The target is ThiJ, a bacterial protein annotated as a thiamine biosynthesis protein. The binder is a nanobody (VHH) of 126 residues.

Target sequence: MGIVKPLKTGRLAGKRIGILLESDFVEDEIAYYQRRFAEDGAEVRLLSRLWGQPSVTFSGHEHRGTIEVDGDLEQLDYHELLQFSALIVPSGMVADRLRYTEDVEHDSPALELLRRAFRIPSLVKAFSCHGLMLVPGAKDLVADRPVTCHNNL

Starting nanobody: QVQLVESGGGPVEAGGSLRLSCAASGRISSNYVFAWFRQAPGKEREFLSVLRASGRSTSIADSVKGRFTMSRDPAKITVYLQMNGLKPEDTAVYYCAASVVLIYGGGGIEKYYDDWGQGTQVTVSS

Computed backbone of the complex, before any changes:
Amino acid sequence: MGIVKPLKTGRLAGKRIGILLESDFVEDEIAYYQRRFAEDGAEVRLLSRLWGQPSVTFSGHEHRGTIEVDGDLEQLDYHELLQFSALIVPSGMVADRLRYTEDVEHDSPALELLRRAFRIPSLVKAFSCHGLMLVPGAKDLVADRPVTCHNNL
Amino acid sequence: QVQLVESGGGPVEAGGSLRLSCAASGRISSNYVFAWFRQAPGKEREFLSVLRASGRSTSIADSVKGRFTMSRDPAKITVYLQMNGLKPEDTAVYYCAASVVLIYGGGGIEKYYDDWGQGTQVTVSS
């Protein structure tokens, strides 16, 4: 039989991992996350601002590789956030681009999502070491919280 | 590991059509993508098209847009490359590849594909 079935086992089977994404992502970093979580049976969801479109595409930093993202981070309410086991903020220019806001008096949509995520203790928030630079004005959000810092570069 | 078997290559006259098939088996997660690449003599491997195992998205390289279409059989894990309006410059070995890494296009991205078929030769005569 040529039918192929999804993995049902692994230490993260049934878990959902969100990765926030933007242009100029580091391809090797994103590939590393996708491989590692798939090895453990997790579903990986890529998340970004979609600007009212069903999906957006981004180009990578080193190879201009393309990723299509169809997960709208602005449409994740509390119940949808509870379905995630972790949210990951990648390093580099992705973190910088996620800080964009049309209204300087408000956090960017990505920062607003992260503030809501920090109110959910069961949801792991993971940053690459450079990703922590994304939230200098929200350093109080990471103090004494379940946050991990990974150097995958 | 995912095992991939290509078929459907062969000689064809310019202007003709071929349909390549890639049968997949093994352990495939819902995150998998399938892609077609080709490699002409003396050239680097060229990305052609990508399709998620779910069937939710498809992209195709500008060099073959309008002539090539990627699709899948919803009843089994088989992906296809329909090639129309074939030209001598389409002569190459065509490869099916798969990965959980959703990166496609660009230069040097073949390294993100973990599983490869052995390839099928397409030869387009004038």

The site spans a helical stretch from Glu27 to Ala38, strands that include Glu43 to Leu46 and Gly65 to Glu68, and loop residues such as Leu7, Phe25, His63 and Asp70. Numbering is sequential along each chain and follows no antibody scheme.

All structures and outcomes here are computed predictions, and none comes from an experiment. Each design is compared with its parent, the best design so far, and its substitutions are carried forward only if it improves on that parent.

## Y112K

Y112K, in CDR3, is expected to hurt badly. The parent's Tyr112 lies against the target's Glu27, Asp28, Ala31 and His63 and hydrogen-bonds to Asp28. With lysine, the complex cannot be modelled reliably, so the new contacts are unknown. A positive charge might seem suited to these acidic neighbours, but it probably cannot replace a broad ring tipped with a hydroxyl.

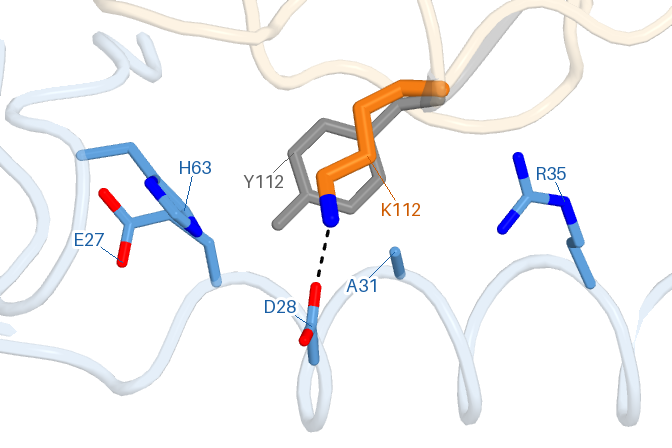
Y112K beside Glu27, Asp28, Ala31, Arg35 and His63, with the old side chain in gray, the new one in orange and target residues in blue. These views use one predicted model apiece and draw its polar contacts as dashes; the discussion ignores those that don't recur across predictions.

## A53S+L102Q

A53S+L102Q is expected to help, and this design becomes the parent. Position 53 in CDR2 makes no stable contact as either residue. In CDR3, Gln102 keeps the leucine's backbone hydrogen bond and side-chain contact with the target's Gln34, but rests against Ile67 instead of Leu46. A polar side chain may suit a spot beside Gln34, though neither substitution is tested alone.

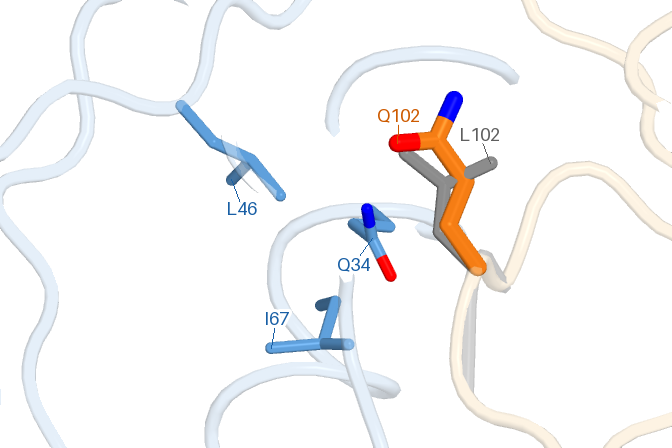
L102Q with the target's Gln34, Leu46 and Ile67.

## R52K+T58L

The CDR2 pair R52K+T58L should also help, and both substitutions are kept. Arg52 hydrogen-bonds to the backbone of the target's Glu68, whereas Lys52 forms salt bridges with Glu68 and Asp70. Leu58 lies against Glu68, which threonine does not steadily reach. Better charge pairing and added packing could both contribute, even as the binder's Gln102 loses its packing against Gln34.

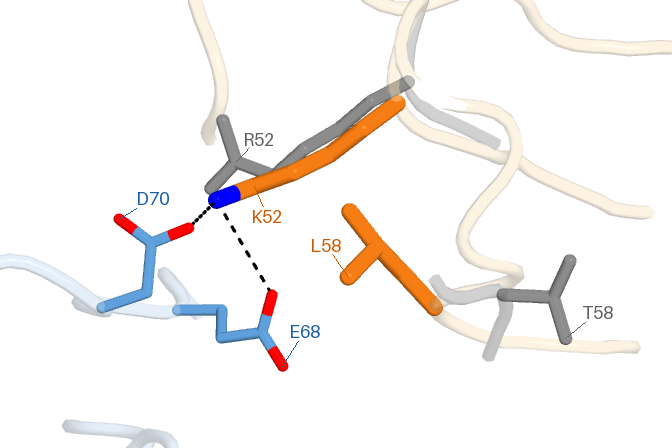
R52K+T58L with the target's Glu68 and Asp70.

## I28L

I28L, in CDR1, is expected to make little difference. Ile28 only grazes the target's Lys5, and leucine has no lasting contact, so there seems to be little to lose.

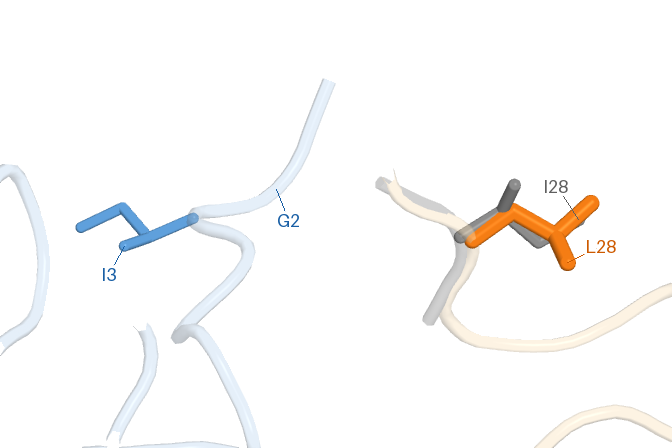
I28L near the target's Gly2 and Ile3.

## S30R+G106Y

With S30R+G106Y, the prediction stays about level. Arg30 in CDR1 only brushes the target's Glu43, without a salt bridge, and Tyr106 in CDR3 only brushes His63. The small residues they replace are similarly peripheral. The binder's Gly107 and Lys111 lose their hydrogen bonds to His63 at no evident net cost.

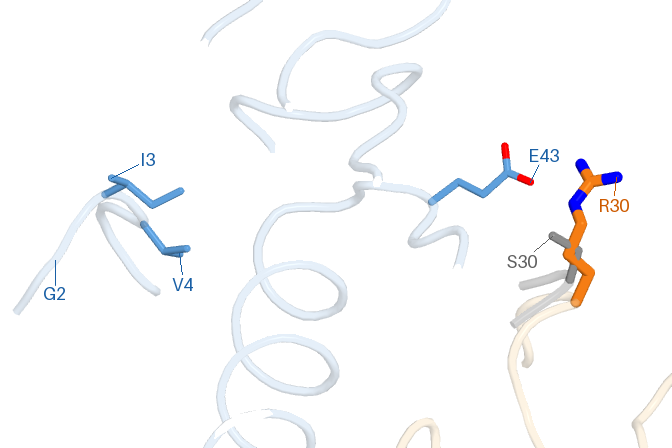
S30R near the target's Gly2, Ile3, Val4 and Glu43.

## Y112D

Y112D is expected to hurt. The tyrosine's hydrogen bond to the target's Asp28 and its contact with Ala31 disappear, and Asp112 offers only a backbone hydrogen bond to Arg35. The binder's Lys111 also loses its bond to His63. As with lysine, the missing ring and hydroxyl are the likely cause, perhaps compounded here by repulsion from Glu27 and Asp28.

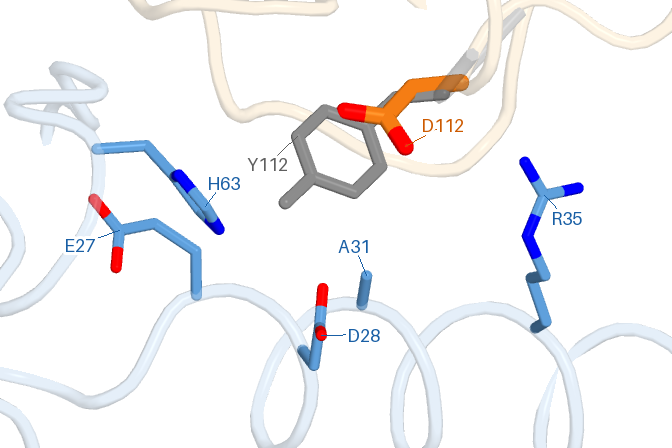
Y112D with the target's Glu27, Asp28, Ala31, Arg35 and His63.

## I103V+Y104N

A large setback is predicted for I103V+Y104N, in CDR3. Val103 keeps the isoleucine's contacts with the target's Phe25, Glu27 and Gly65, adds Ile30 and Ile67, and bonds backbone to backbone with Thr66. Tyr104 makes that backbone pairing in the parent and also leans on Thr66, which Asn104 hardly reaches. The loop appears to shift, and its new contacts do not compensate. Either substitution could be responsible.

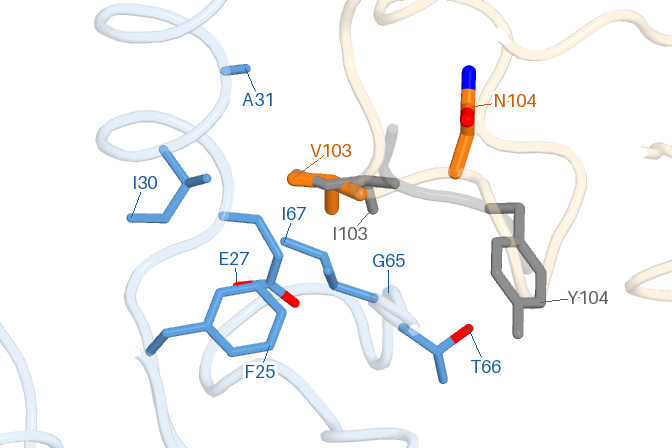
I103V+Y104N with the target's Phe25, Glu27, Ile30, Ala31, Gly65, Thr66 and Ile67.

## R27Q+S30T

R27Q+S30T, in CDR1, should neither help nor hurt. Gln27 stays against the target's Leu7 but lacks the arginine's hydrogen bond to Thr9, and Thr30 gives up the serine's faint contacts. This edge of the interface seems to depend little on either interaction.

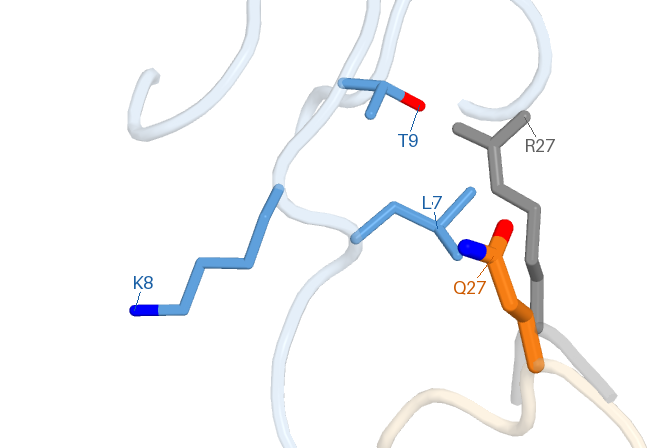
R27Q with the target's Leu7, Lys8 and Thr9.

## G106P

G106P is expected to help and gives the new parent. Gly106 skims the target's His63, Arg64 and Gly65, while proline makes no steady contact. Elsewhere in CDR3, Tyr112 gains contact with His63 as Gly107 loses its backbone bond to it. These contacts do not clearly explain the gain. Proline restricts the backbone and may steady this glycine-rich loop, which tyrosine here would do less well.

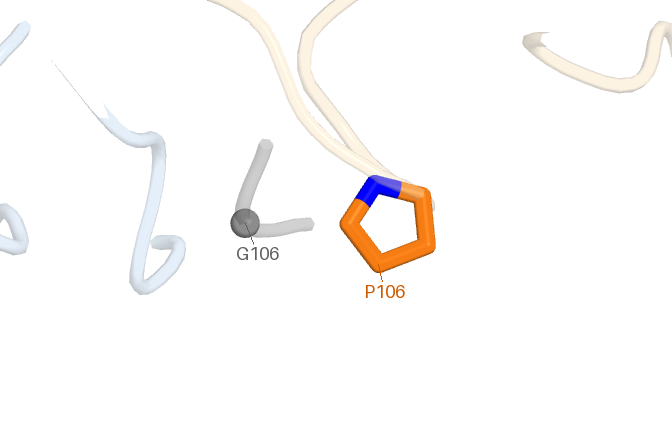
G106P, with the old binder laid onto the new pose and no target residue close enough to draw.

## R56L+I103F

R56L+I103F is likely to hurt a great deal. In CDR2, Leu56 loses the arginine's salt bridge with the target's Glu68. Phe103 still meets Phe25 and Glu27 but trades Gly65 for Ile30 and Ile67, and neighbouring Gln102 loses its backbone bond to Gln34. The lost charge, a ring that displaces the loop, or both could account for the drop.

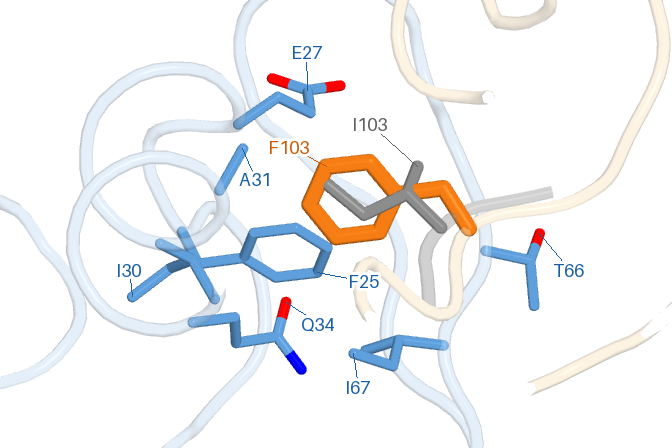
I103F with the target's Phe25, Glu27, Ile30, Ala31, Gln34, Thr66 and Ile67.

## I28T+I103S

I28T+I103S is also expected to hurt severely. Thr28 exchanges the isoleucine's contact with the target's Val4 for backbone bonds to Lys5 and Leu7. Ser103 leaves Phe25, Glu27 and Gly65 and meets only Ile67, while the binder's Tyr112 slips off His63. Losing hydrophobic bulk at 103 is a plausible cause, though it is not isolated.

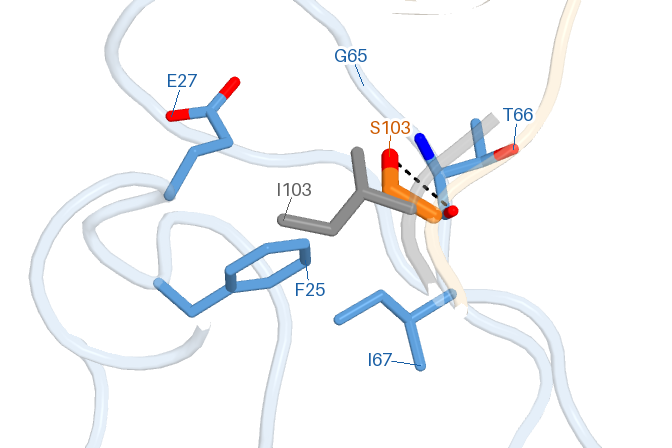
I103S with the target's Phe25, Glu27, Gly65, Thr66 and Ile67.

## I28L+G107S

No real change is expected from I28L+G107S. Leu28 loses the isoleucine's contact with the target's Val4, and Ser107 in CDR3 grazes His63 as glycine does. The binder's Gly105 gains a backbone bond to Thr66 without a net benefit.

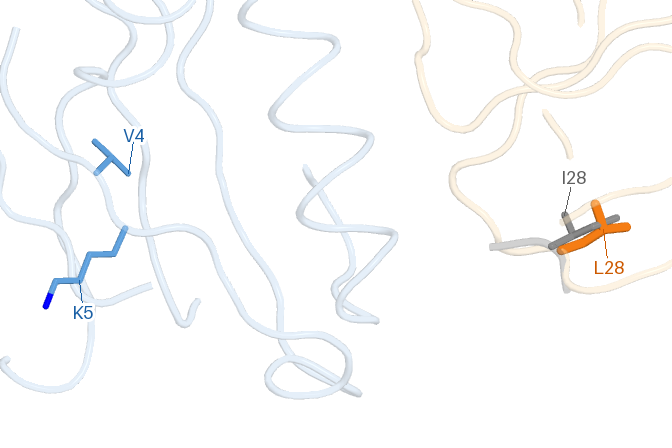
I28L near the target's Val4 and Lys5.

## S29D+I103V

S29D+I103V is predicted to hurt. In CDR1, position 29 merely swaps a glancing contact with the target's Leu7 for equally light ones with Ala38 and Ala42. Val103 retains Gly65 but loses Phe25 and Glu27. The shorter side chain may fit less well, although valine reaches both when paired with Y104N, and a cost from Asp29 cannot be excluded.

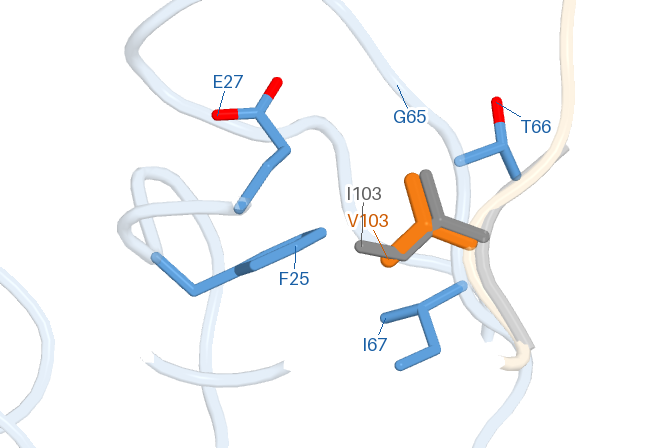
I103V with the target's Phe25, Glu27, Gly65, Thr66 and Ile67.

## I109T

I109T, in CDR3, leaves the prediction essentially unchanged. Isoleucine skims the target's His63 and Gly65, and threonine only Gly65. A hydrophobic side chain probably adds little where so little of it meets the target.

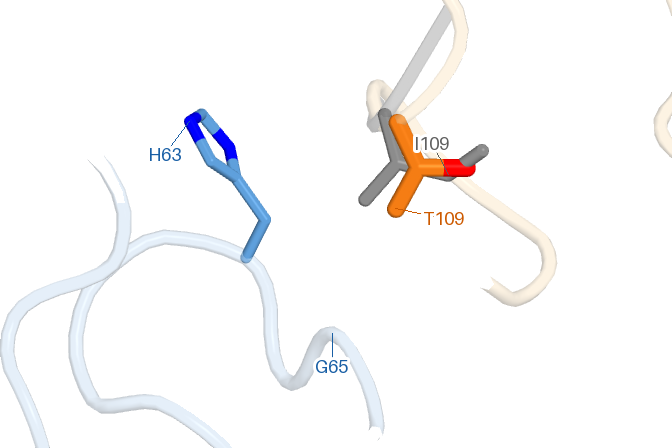
I109T near the target's His63 and Gly65.

## G107Y

The expected effect of G107Y is negligible. The binder's Tyr107 touches the target's His63 as lightly as glycine does, which suggests that the ring finds no surface to cover.

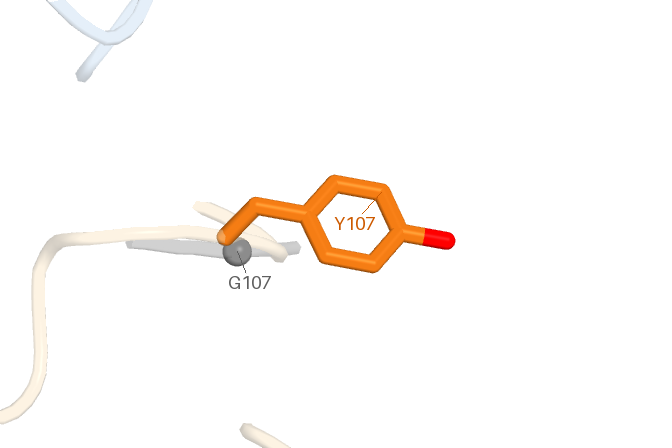
G107Y, with no target residue close enough to draw.

## L58T+G108I

L58T+G108I is expected to hurt. Restoring Thr58 removes the leucine's contact with the target's Glu68, and the binder's Arg56 loses its salt bridge there, although Ser57 gains a hydrogen bond. In CDR3, Ile108 presses against His63, which glycine only grazes, while Tyr112 loses contact with that histidine. Either a looser CDR2 or competition for His63 could explain the result.

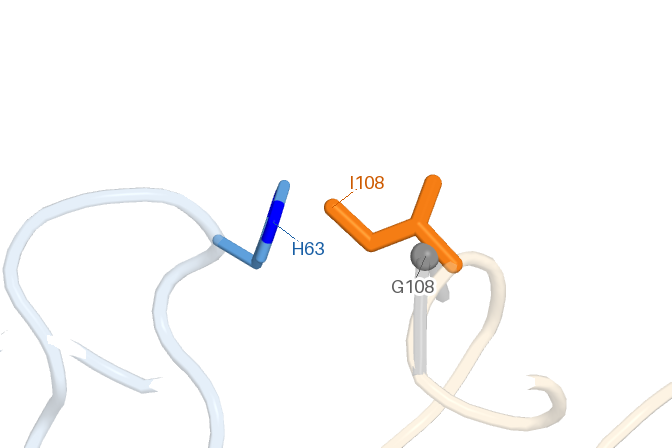
G108I with the target's His63.

## S29T+K52A

The prediction worsens with S29T+K52A. Thr29 drops only a faint contact with the target's Leu7, whereas Ala52 loses the salt bridges to Glu68 and Asp70. The binder's Tyr112 also leaves His63. Removing the charge beside the acidic pair is the likelier cause, though the substitutions are not separated.

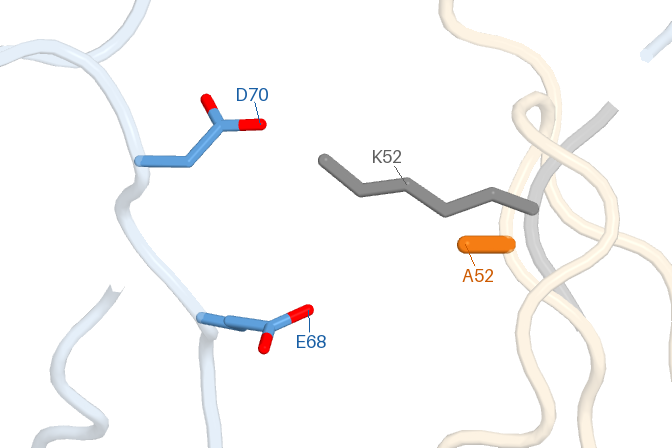
K52A with the target's Glu68 and Asp70.

## Y112N

Y112N is expected to hurt. Asn112 loses the tyrosine's contacts with the target's Glu27, Asp28, Ala31 and His63, making only a backbone bond to Arg35. Next door, Lys111 loses its salt bridge with Asp28 and its backbone bond to Arg35. Positive, negative and neutral replacements all fare worse, which points to the tyrosine's shape and hydroxyl more than to charge.

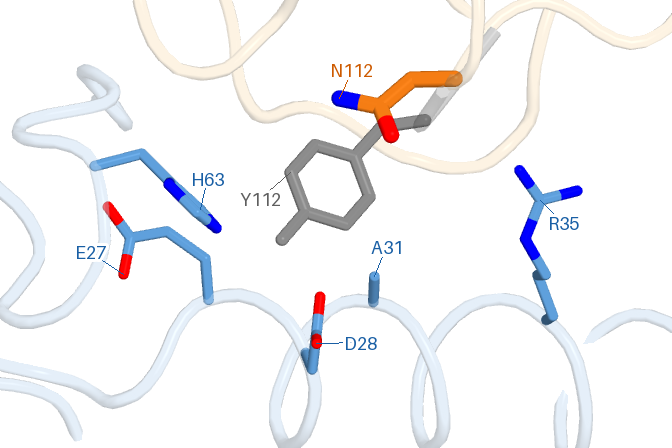
Y112N with the target's Glu27, Asp28, Ala31, Arg35 and His63.

## The final design

The best design carries R52K+A53S+T58L+L102Q+G106P. Its predicted binding is far better than that of the starting nanobody, and its interface is modelled with confidence.

Final sequence: QVQLVESGGGPVEAGGSLRLSCAASGRISSNYVFAWFRQAPGKEREFLSVLKSSGRSLSIADSVKGRFTMSRDPAKITVYLQMNGLKPEDTAVYYCAASVVQIYGPGGIEKYYDDWGQGTQVTVSS

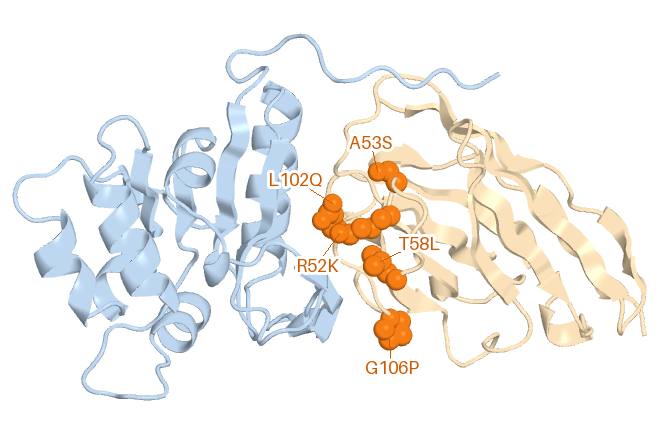
The final complex, with the target in pale blue, the binder in pale orange and side chains that differ from the start as orange spheres.

## What the target wants

The predictions favor a CDR3 that covers both the helix and the strand around the target's Thr66. The clearest preference is for tyrosine at binder position 112, spanning Glu27, Asp28, Ala31 and His63. Isoleucine appears to suit 103, against Phe25, Glu27 and Gly65, with Tyr104 paired to Thr66, although both are changed only alongside other substitutions. Gln102 bonds to Gln34 through its backbone, and proline is favored at 106, possibly for loop shape.

The binder's Val100 and Val101 supply hydrophobic contact along the helix, while Lys111 and Asp114 pair with the target's Asp28 and Arg35. These four positions are never varied, so their value is inferred from contacts alone.

In CDR2, the predictions favor positive side chains at 52 and 56 facing the acidic patch of Glu68 and Asp70, with leucine at 58 against Glu68. The CDR1 edge and CDR3 positions 107 and 109 tolerate several substitutions without gaining from them. The changes to avoid are replacing Tyr112 with a nonaromatic polar or charged residue and, less certainly, resizing Ile103, disturbing Tyr104 or removing the CDR2 charges.